Side-chain changes in a minibinder against bacterial chorismate mutase

Target, bacterial chorismate mutase: MEITMKEVREEIDLIDKEIVLLLSQRQKCIEKAAFVKKRKSLVVDNKRIDEVISKVSNFGVDCGLSSEISVPLWTTLINLSIEHEFKEIDKLKEKA

Starting binder: GLAEKSAKIKALANKFAEELQKKINSSSGLEKTNLKYYLKYTKAALEEFSSVPADESDESKEAFDFFANFLADEMKNSLGDLLLDELKAIQ

Predicted starting complex, target first:
């Protein structure tokens, strides 16, 4: 059985859908964190950020995912999530 | 009192933002990207803190302590010790 690029792209598309679903769940957790913290000055925790990136990088290597992918990816994801958390806090202040 | 401390820390946060911008202008790649995030977060937290009354209430004192801790952490992770002594002097 030969593998075609059509089949490879279809497989990637299915995986991407799963990734998007998980990222949506992660986003809901970020929104919960905004509700708990209530203050933008409590959102950014650089020690925790370093811990998360290390955990993801280490687990990724165990799973065969390069840290050259996981580290910049999670760095970007965390910063975008902080921006989302700030917006969620703004929404909470508007309703108060 | 807290009103004087709040005015001083807001001024210091603006000075920190200016120093971040200078370093951003001379940086490239990942360092520049990270510095841009530090600047964005500092401006957002400063705006939030600036909306808090500088009275002697426990809530206002708590807001000051949270902002000061945030600012110290951002300074250490971006510019190092450059402005930390000034921050300590306000507290």
């Amino acid at each position: 059985m030969e593998i075609t690029m059509k089949e490879v792209r279809e497989e990637i598309d299915l995986i991407d859908k799963e990734i998007v679903l998980l990222l949506s769940q992660r986003q809901k957790c970020i929104e919960k964190a905004a509700f708990v913290k209530k203050r933008k000055s409590l959102v950014v925790d650089n020690k925790r950020i370093d811990e998360v990136i290390s955990k993801v990088s280490n687990f990724g290597v165990d799973c065969g995912l390069s840290s050259e992918i996981s580290v910049p990816l999670w760095t970007t994801l965390i910063n975008l999530s902080i921006e989302h958390e700030f917006k969620e806090i703004d929404k909470l202040k508007e309703k108060a | 009192g807290l009103a004087e401390k709040s005015a001083k820390i807001k001024a210091l946060a603006n000075k920190f933002a200016e120093e971040l911008q200078k370093k951003i202008n001379s940086s490239s790649g990942l360092e520049k990207t990270n510095l841009k995030y530090y600047l964005k977060y500092t401006k957002a937290a400063l705006e939030e803190f600036s909306s808090v009354p500088a009275d002697e209430s426990d809530e206002s004192k708590e807001a000051f302590d949270f902002f000061a801790n945030f600012l110290a952490d951002e300074m250490k992770n971006s510019l190092g010790d450059l402005l930390l002594d000034e921050l300590k002097a306000i507290q």

Every structure and effect described here comes from computational prediction, not from measurement.

Design 1. Tyr41, in the binder's second helix, rests against target Val44, Ile82 and Phe86 and hydrogen-bonds to Asn79. What does Y41W do?

Result: The change is predicted to be neutral, so the starting binder remains the parent, the best design so far. Trp41 touches all four residues and hydrogen-bonds to target Glu83 instead of Asn79. The patch seems to accept a larger ring without rewarding it.

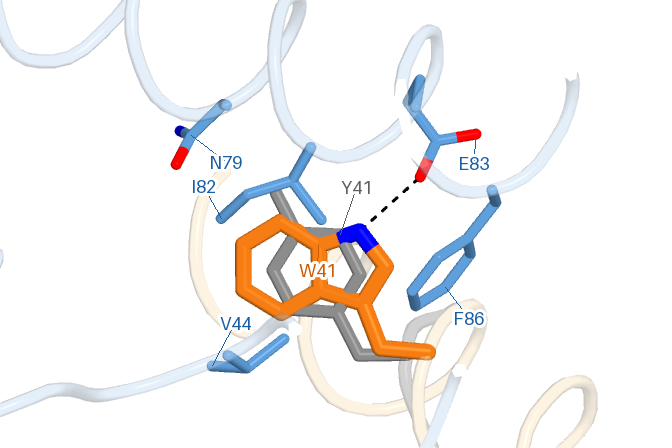
Y41W beside target Val44, Asn79, Ile82, Glu83 and Phe86, with the old side chain gray, the new one orange and target residues blue. Throughout, dashed lines are the polar contacts of just the one model drawn; the text counts only contacts that most of the models share.

Design 2. Asn77, in the binder's third helix, lies against target Asn46. How does N77T fare?

Result: Predicted affinity increases, and this design becomes the parent. Thr77 keeps the contact and adds a hydrogen bond to Asn46, a likely source of the gain.

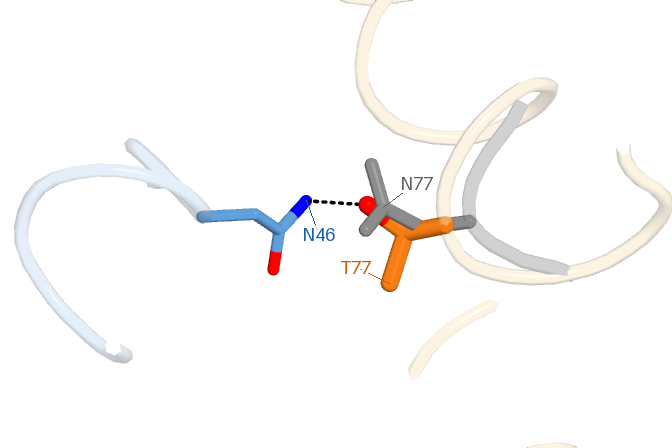
N77T with target Asn46.

Design 3. Binder Ala44, in the second helix, touches target Phe86, while binder Thr77 bonds to target Asn46. What happens with A44Y and T77N together?

Result: The predicted loss is large, and neither change is kept. The binder cannot be placed reliably, so its contacts are unknown. Tyrosine may crowd Phe86, but the pair also undoes the previous gain, and the two effects cannot be separated.

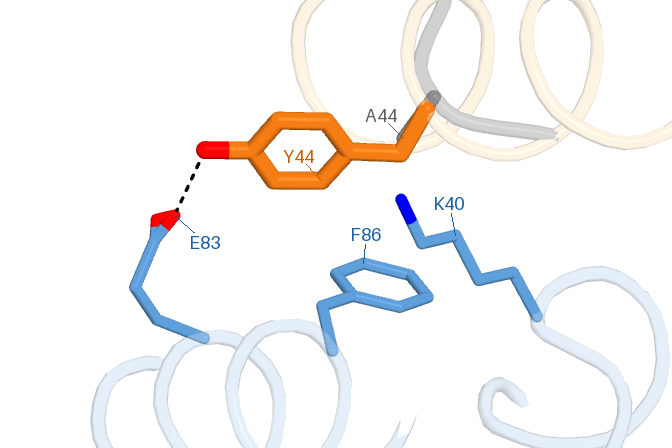
A44Y with target Lys40, Glu83 and Phe86.

Design 4. Phe70, in the binder's third helix, sits against target Ser41 and Val44. What is the effect of F70I?

Result: It is expected to reduce affinity sharply, and Phe70 stays. No dependable model of the complex emerges. Possibly a shorter, branched side chain cannot cover the surface that the flat ring does.

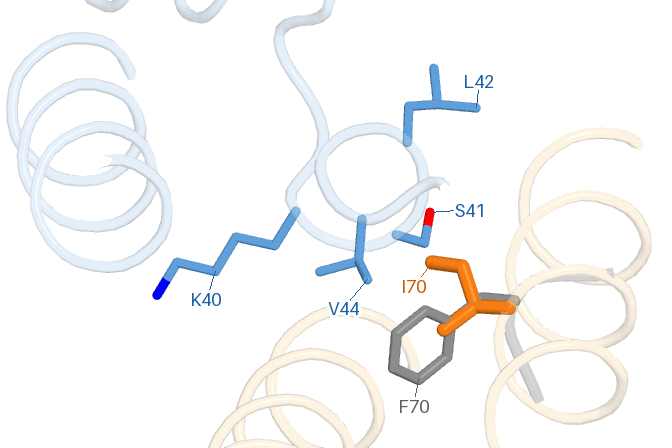
F70I laid onto the parent's pose, with target Lys40, Ser41, Leu42 and Val44.

Design 5. Binder Tyr41 combines nonpolar packing with hydrogen bonds to target Asn79. What follows when Y41F removes its hydroxyl?

Result: The change is predicted to be beneficial and is carried forward. Phe41 loses the hydrogen bonds but fits against target Val44, Asn79, Ile82 and Phe86. This largely hydrophobic patch probably prefers a plain ring, since a polar group must give up water to be buried.

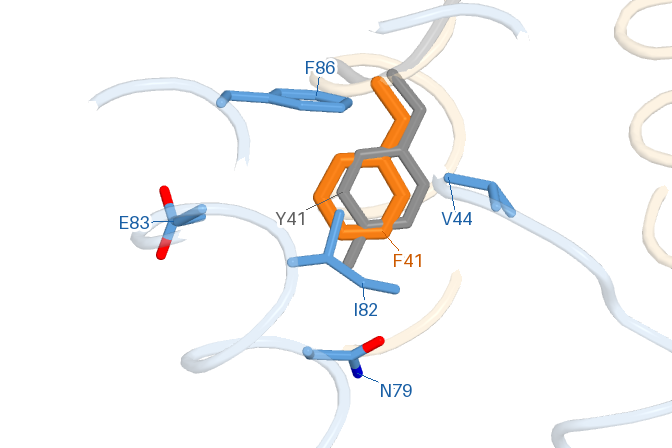
Y41F among target Val44, Asn79, Ile82, Glu83 and Phe86.

Design 6. Phe66, in the binder's third helix, contacts target Arg39 and Leu42. How does F66D compare?

Result: There is a predicted gain, and Asp66 joins the parent. It keeps both contacts and forms a salt bridge with Arg39, which loses its bridge to binder Glu62. Position 66 may be the better place from which to pair with that positive charge.

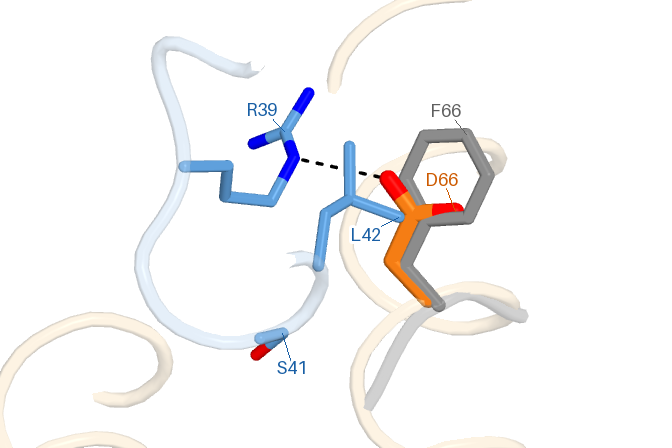
F66D with target Arg39, Ser41 and Leu42.

Design 7. Asp73, in the binder's third helix, hydrogen-bonds to the backbone and side chain of target Asn46, close to the like charge of target Asp45. What does D73E do?

Result: Predicted affinity decreases, so the parent stands. Glu73 only grazes Asn46. With the charge unchanged, the extra methylene probably carries the carboxylate out of bonding position.

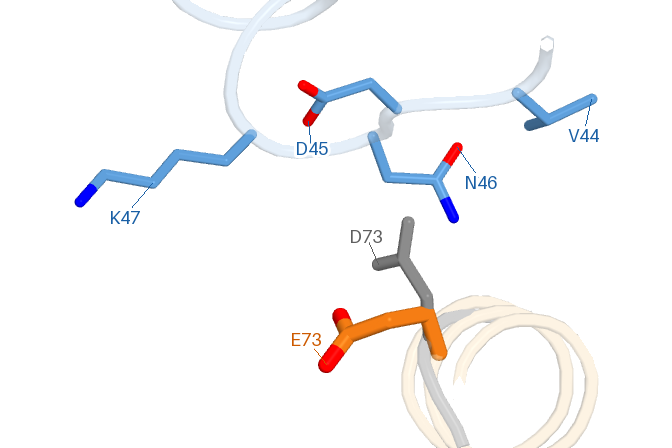
D73E beside target Val44, Asp45, Asn46 and Lys47.

Design 8. Binder Phe41 meets target Val44, Asn79, Ile82 and Phe86. What comes of F41S?

Result: The change is predicted to be strongly deleterious and is dropped. Serine reaches only Phe86, and binder Glu48 loses a hydrogen bond to the backbone of target Ser41. A small polar residue apparently leaves bare the patch that all three aromatic residues cover.

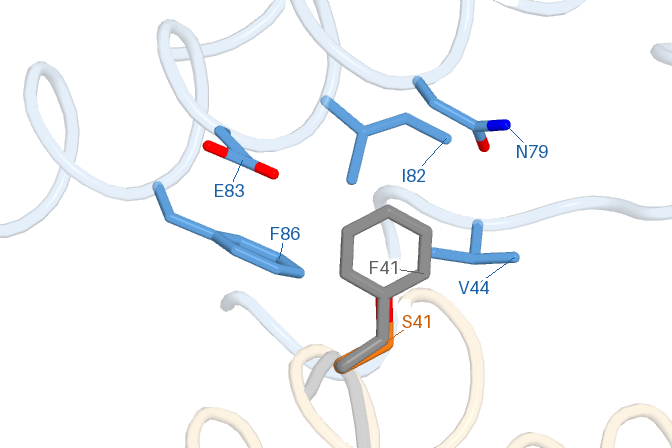
F41S among target Val44, Asn79, Ile82, Glu83 and Phe86.

Design 9. Tyr37, in the binder's second helix, leans on target Asn79 and Glu83, and binder Asp66 pairs with target Arg39. How do Y37N and D66Y fare together?

Result: Predicted affinity falls steeply, and both are discarded. Asn37 touches only Asn79, while Tyr66 contacts target Arg39 and Leu42 without a salt bridge. Either loss could matter, and neither change is tested alone.

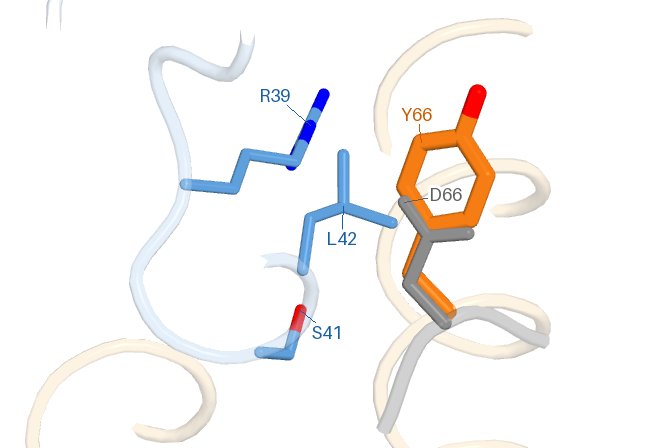
D66Y with target Arg39, Ser41 and Leu42.

Design 10. Glu48, in the binder's second helix, touches target Arg39, bonds to the backbone of target Lys40 and Ser41, and forms a salt bridge with Lys93. What does E48D do?

Result: Predicted affinity is about the same, and Glu48 stays. Asp48 holds target Lys40 and Lys93 but loses Arg39 and Ser41. Meanwhile Arg39 regains its bridge to binder Glu62 and stops packing against binder Asp66. The retained charge and these trades may explain the even outcome.

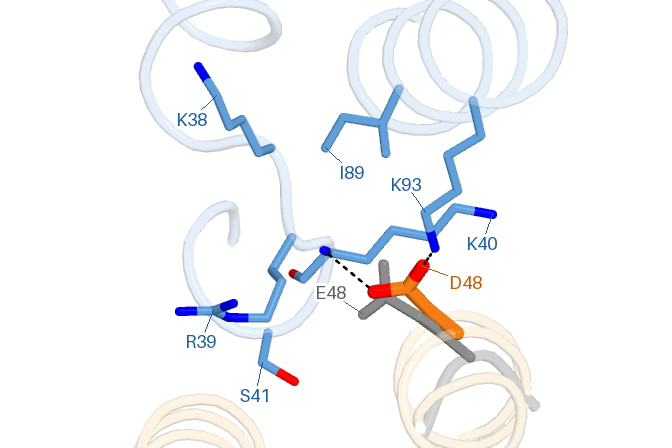
E48D with target Lys38, Arg39, Lys40, Ser41, Ile89 and Lys93.

Design 11. Binder Asp73 hydrogen-bonds to target Asn46, as do binder Glu74 and Thr77. What is the effect of D73P?

Result: It is expected to reduce affinity and is not kept. Pro73 still touches Asn46, but all three positions lose their hydrogen bonds to it, and Thr77 loses its packing too. Proline may distort the helix as well as removing the carboxylate.

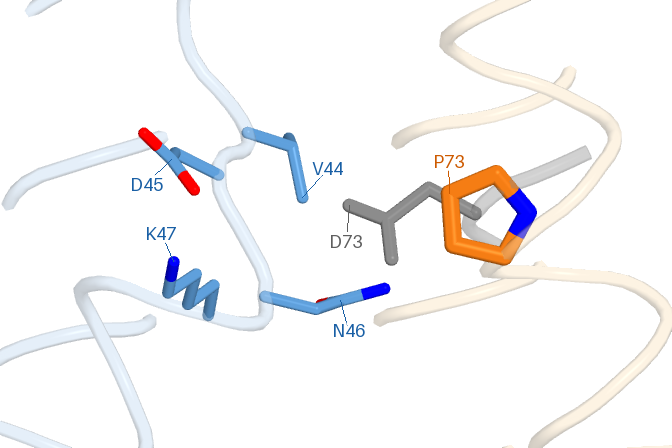
D73P beside target Val44, Asp45, Asn46 and Lys47.

Design 12. Binder Ala44 presents a methyl group to target Phe86. How does A44I compare?

Result: The change is predicted to be neutral, and alanine remains. Ile44 touches both Phe86 and target Lys40, while binder Glu48 loses its packing against target Lys93. The added and lost contacts may cancel.

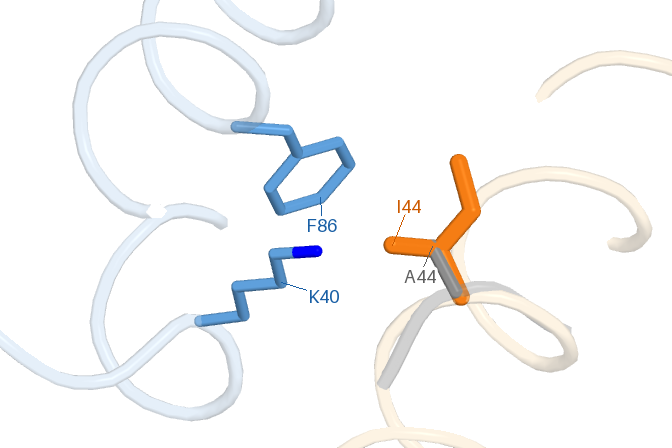
A44I with target Lys40 and Phe86.

Design 13. Binder Glu48 sits among target Arg39, Lys40 and Lys93, and binder Ala63, in the third helix, just brushes Arg39. What happens with E48K and A63W?

Result: A large predicted loss leaves the parent in place. The modelled complex is too uncertain to give contacts. Lysine could be repelled by the basic cluster, tryptophan could be too bulky, or both.

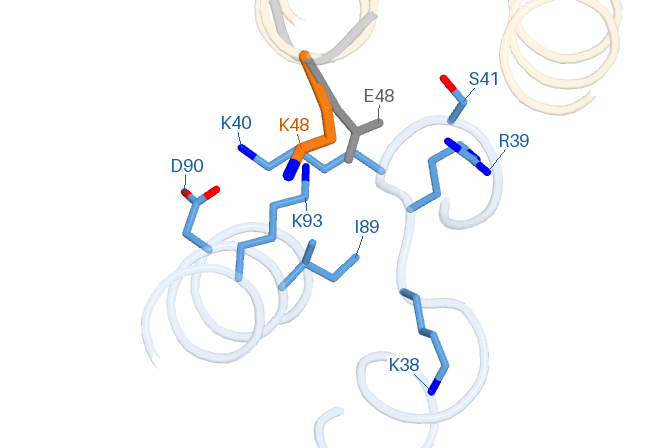
E48K laid onto the parent's pose, with target Lys38, Arg39, Lys40, Ser41, Ile89, Asp90 and Lys93.

Design 14. Binder Tyr37 spans target Asn79 and Glu83, and Glu74, in the binder's third helix, bonds to target Asn46. What do Y37K and E74D do together?

Result: The pair is predicted to be strongly deleterious and is set aside. Asp74 keeps the hydrogen bond, Lys37 touches only Asn79, and binder Phe41 loses contact with Asn79. This hints that the ring at 37 matters, though a cost from E74D cannot be excluded.

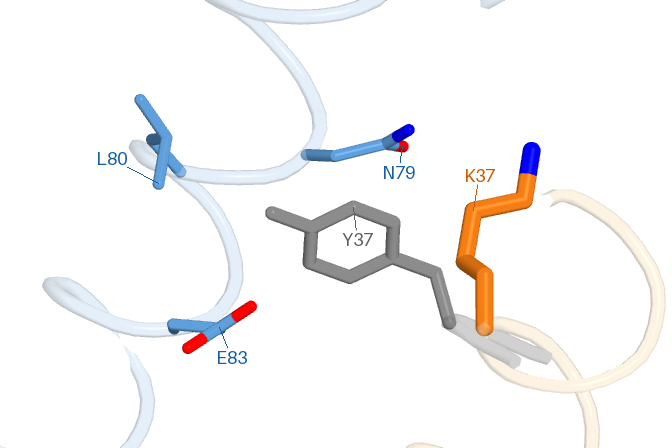
Y37K with target Asn79, Leu80 and Glu83.

Design 15. The binder's own Lys40, in its second helix, forms a salt bridge with target Glu83. How does K40N fare?

Result: Predicted affinity is essentially unchanged, and the parent keeps lysine. Asn40 scarcely reaches Glu83, so the bridge seems to add little, as is common for charge pairs exposed to water.

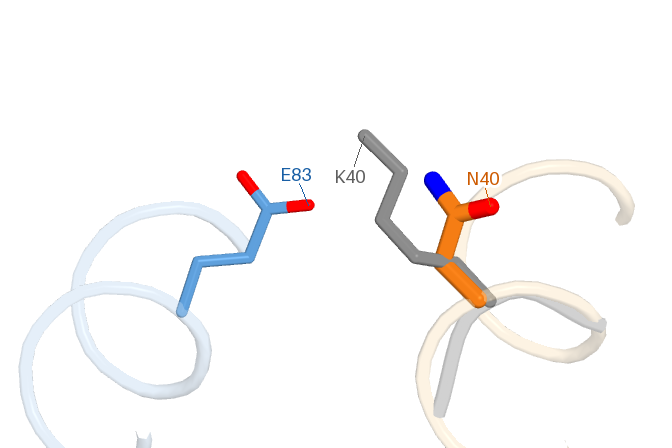
K40N with target Glu83.

Design 16. Binder Asp73 bonds to target Asn46 while lying near target Asp45. What follows when D73N removes its charge?

Result: The outcome is a predicted loss, and Asp73 stays. Asn73 retains only a backbone hydrogen bond with Asn46. Alongside the glutamate and proline variants, this suggests that the short carboxylate's bonds outweigh any repulsion from Asp45 in this parent.

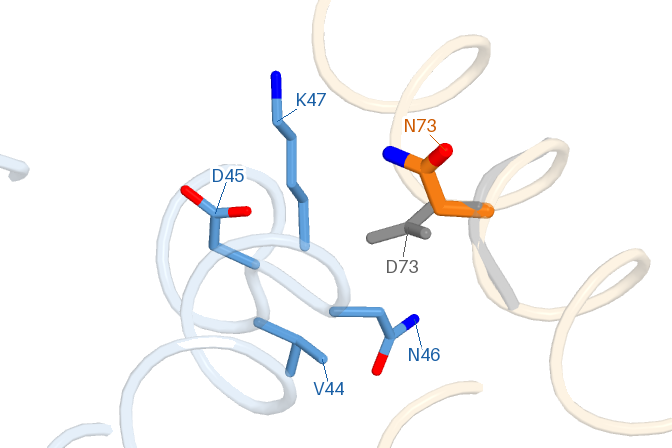
D73N beside target Val44, Asp45, Asn46 and Lys47.

Design 17. Binder Thr77 hydrogen-bonds to target Asn46, and its helix neighbor Ser78 makes no lasting contact with the target. What comes of T77Y with S78H?

Result: The pair is expected to enhance affinity, and both are kept. Tyr77 lies against target Asn46 and Asp50 and hydrogen-bonds to Asp50, while His78 finds no steady partner. Binder Leu30 now touches target Pro72, and binder Asn34 and Tyr38 bond to target Asn79 and Asn46, respectively. Binder Asp73 is no longer close to target Asp45 and gives up its packing and backbone bond with Asn46. The broader interface plausibly explains the gain, but neither change can be credited alone.

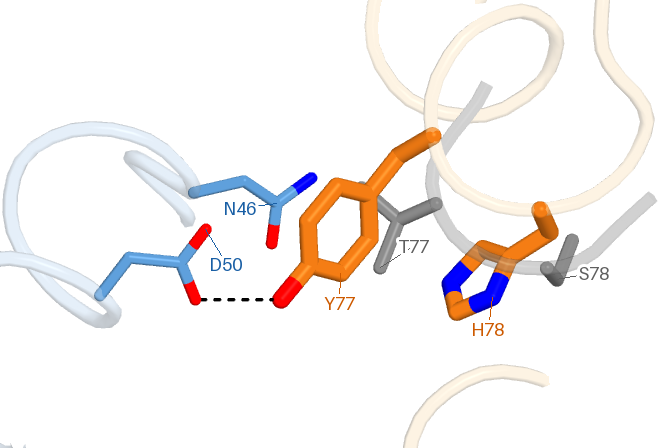
T77Y and S78H with target Asn46 and Asp50.

Design 17 is the best overall, with predicted affinity far above that of the starting binder, from which it differs by Y41F, F66D, N77Y and S78H.

Its sequence: GLAEKSAKIKALANKFAEELQKKINSSSGLEKTNLKYYLKFTKAALEEFSSVPADESDESKEAFDDFANFLADEMKYHLGDLLLDELKAIQ

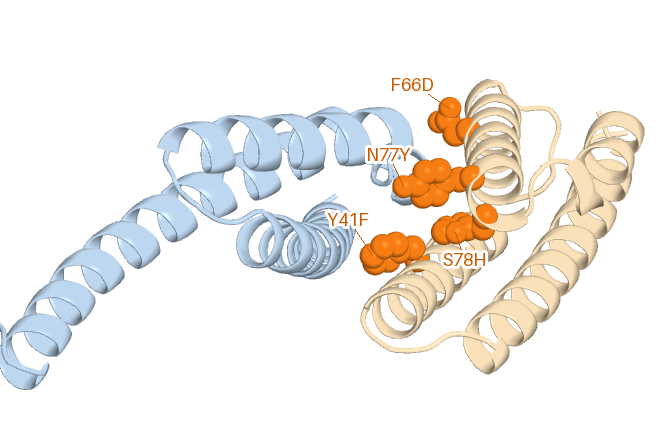
The final complex, with the target pale blue, the binder pale orange and side chains that differ from the start as orange spheres.

The predictions favor an aromatic center on the binder: phenylalanine at 41 against target Val44, Ile82 and Phe86, phenylalanine at 70 against target Ser41 and Val44, and probably tyrosine at 37, which is changed only in pairs. Beside it, they favor acidic residues facing target Arg39, Lys40 and Lys93, with aspartate at binder position 66 and either acid at 48. Around target Asn46 and Asp50, they favor hydrogen-bonding partners, including binder Glu74 and Tyr77, the latter tested only with His78. Aspartate is the preferred residue tried at 73, although its contacts recede in the best design.

Binder position 40 tolerates losing its salt bridge, and 44 accepts isoleucine. The predictions disfavor serine at 41, isoleucine at 70, and glutamate, asparagine or proline at 73. On the weaker evidence of paired changes, they also argue against a positive charge at 48 and large aromatic residues at 44 or 63.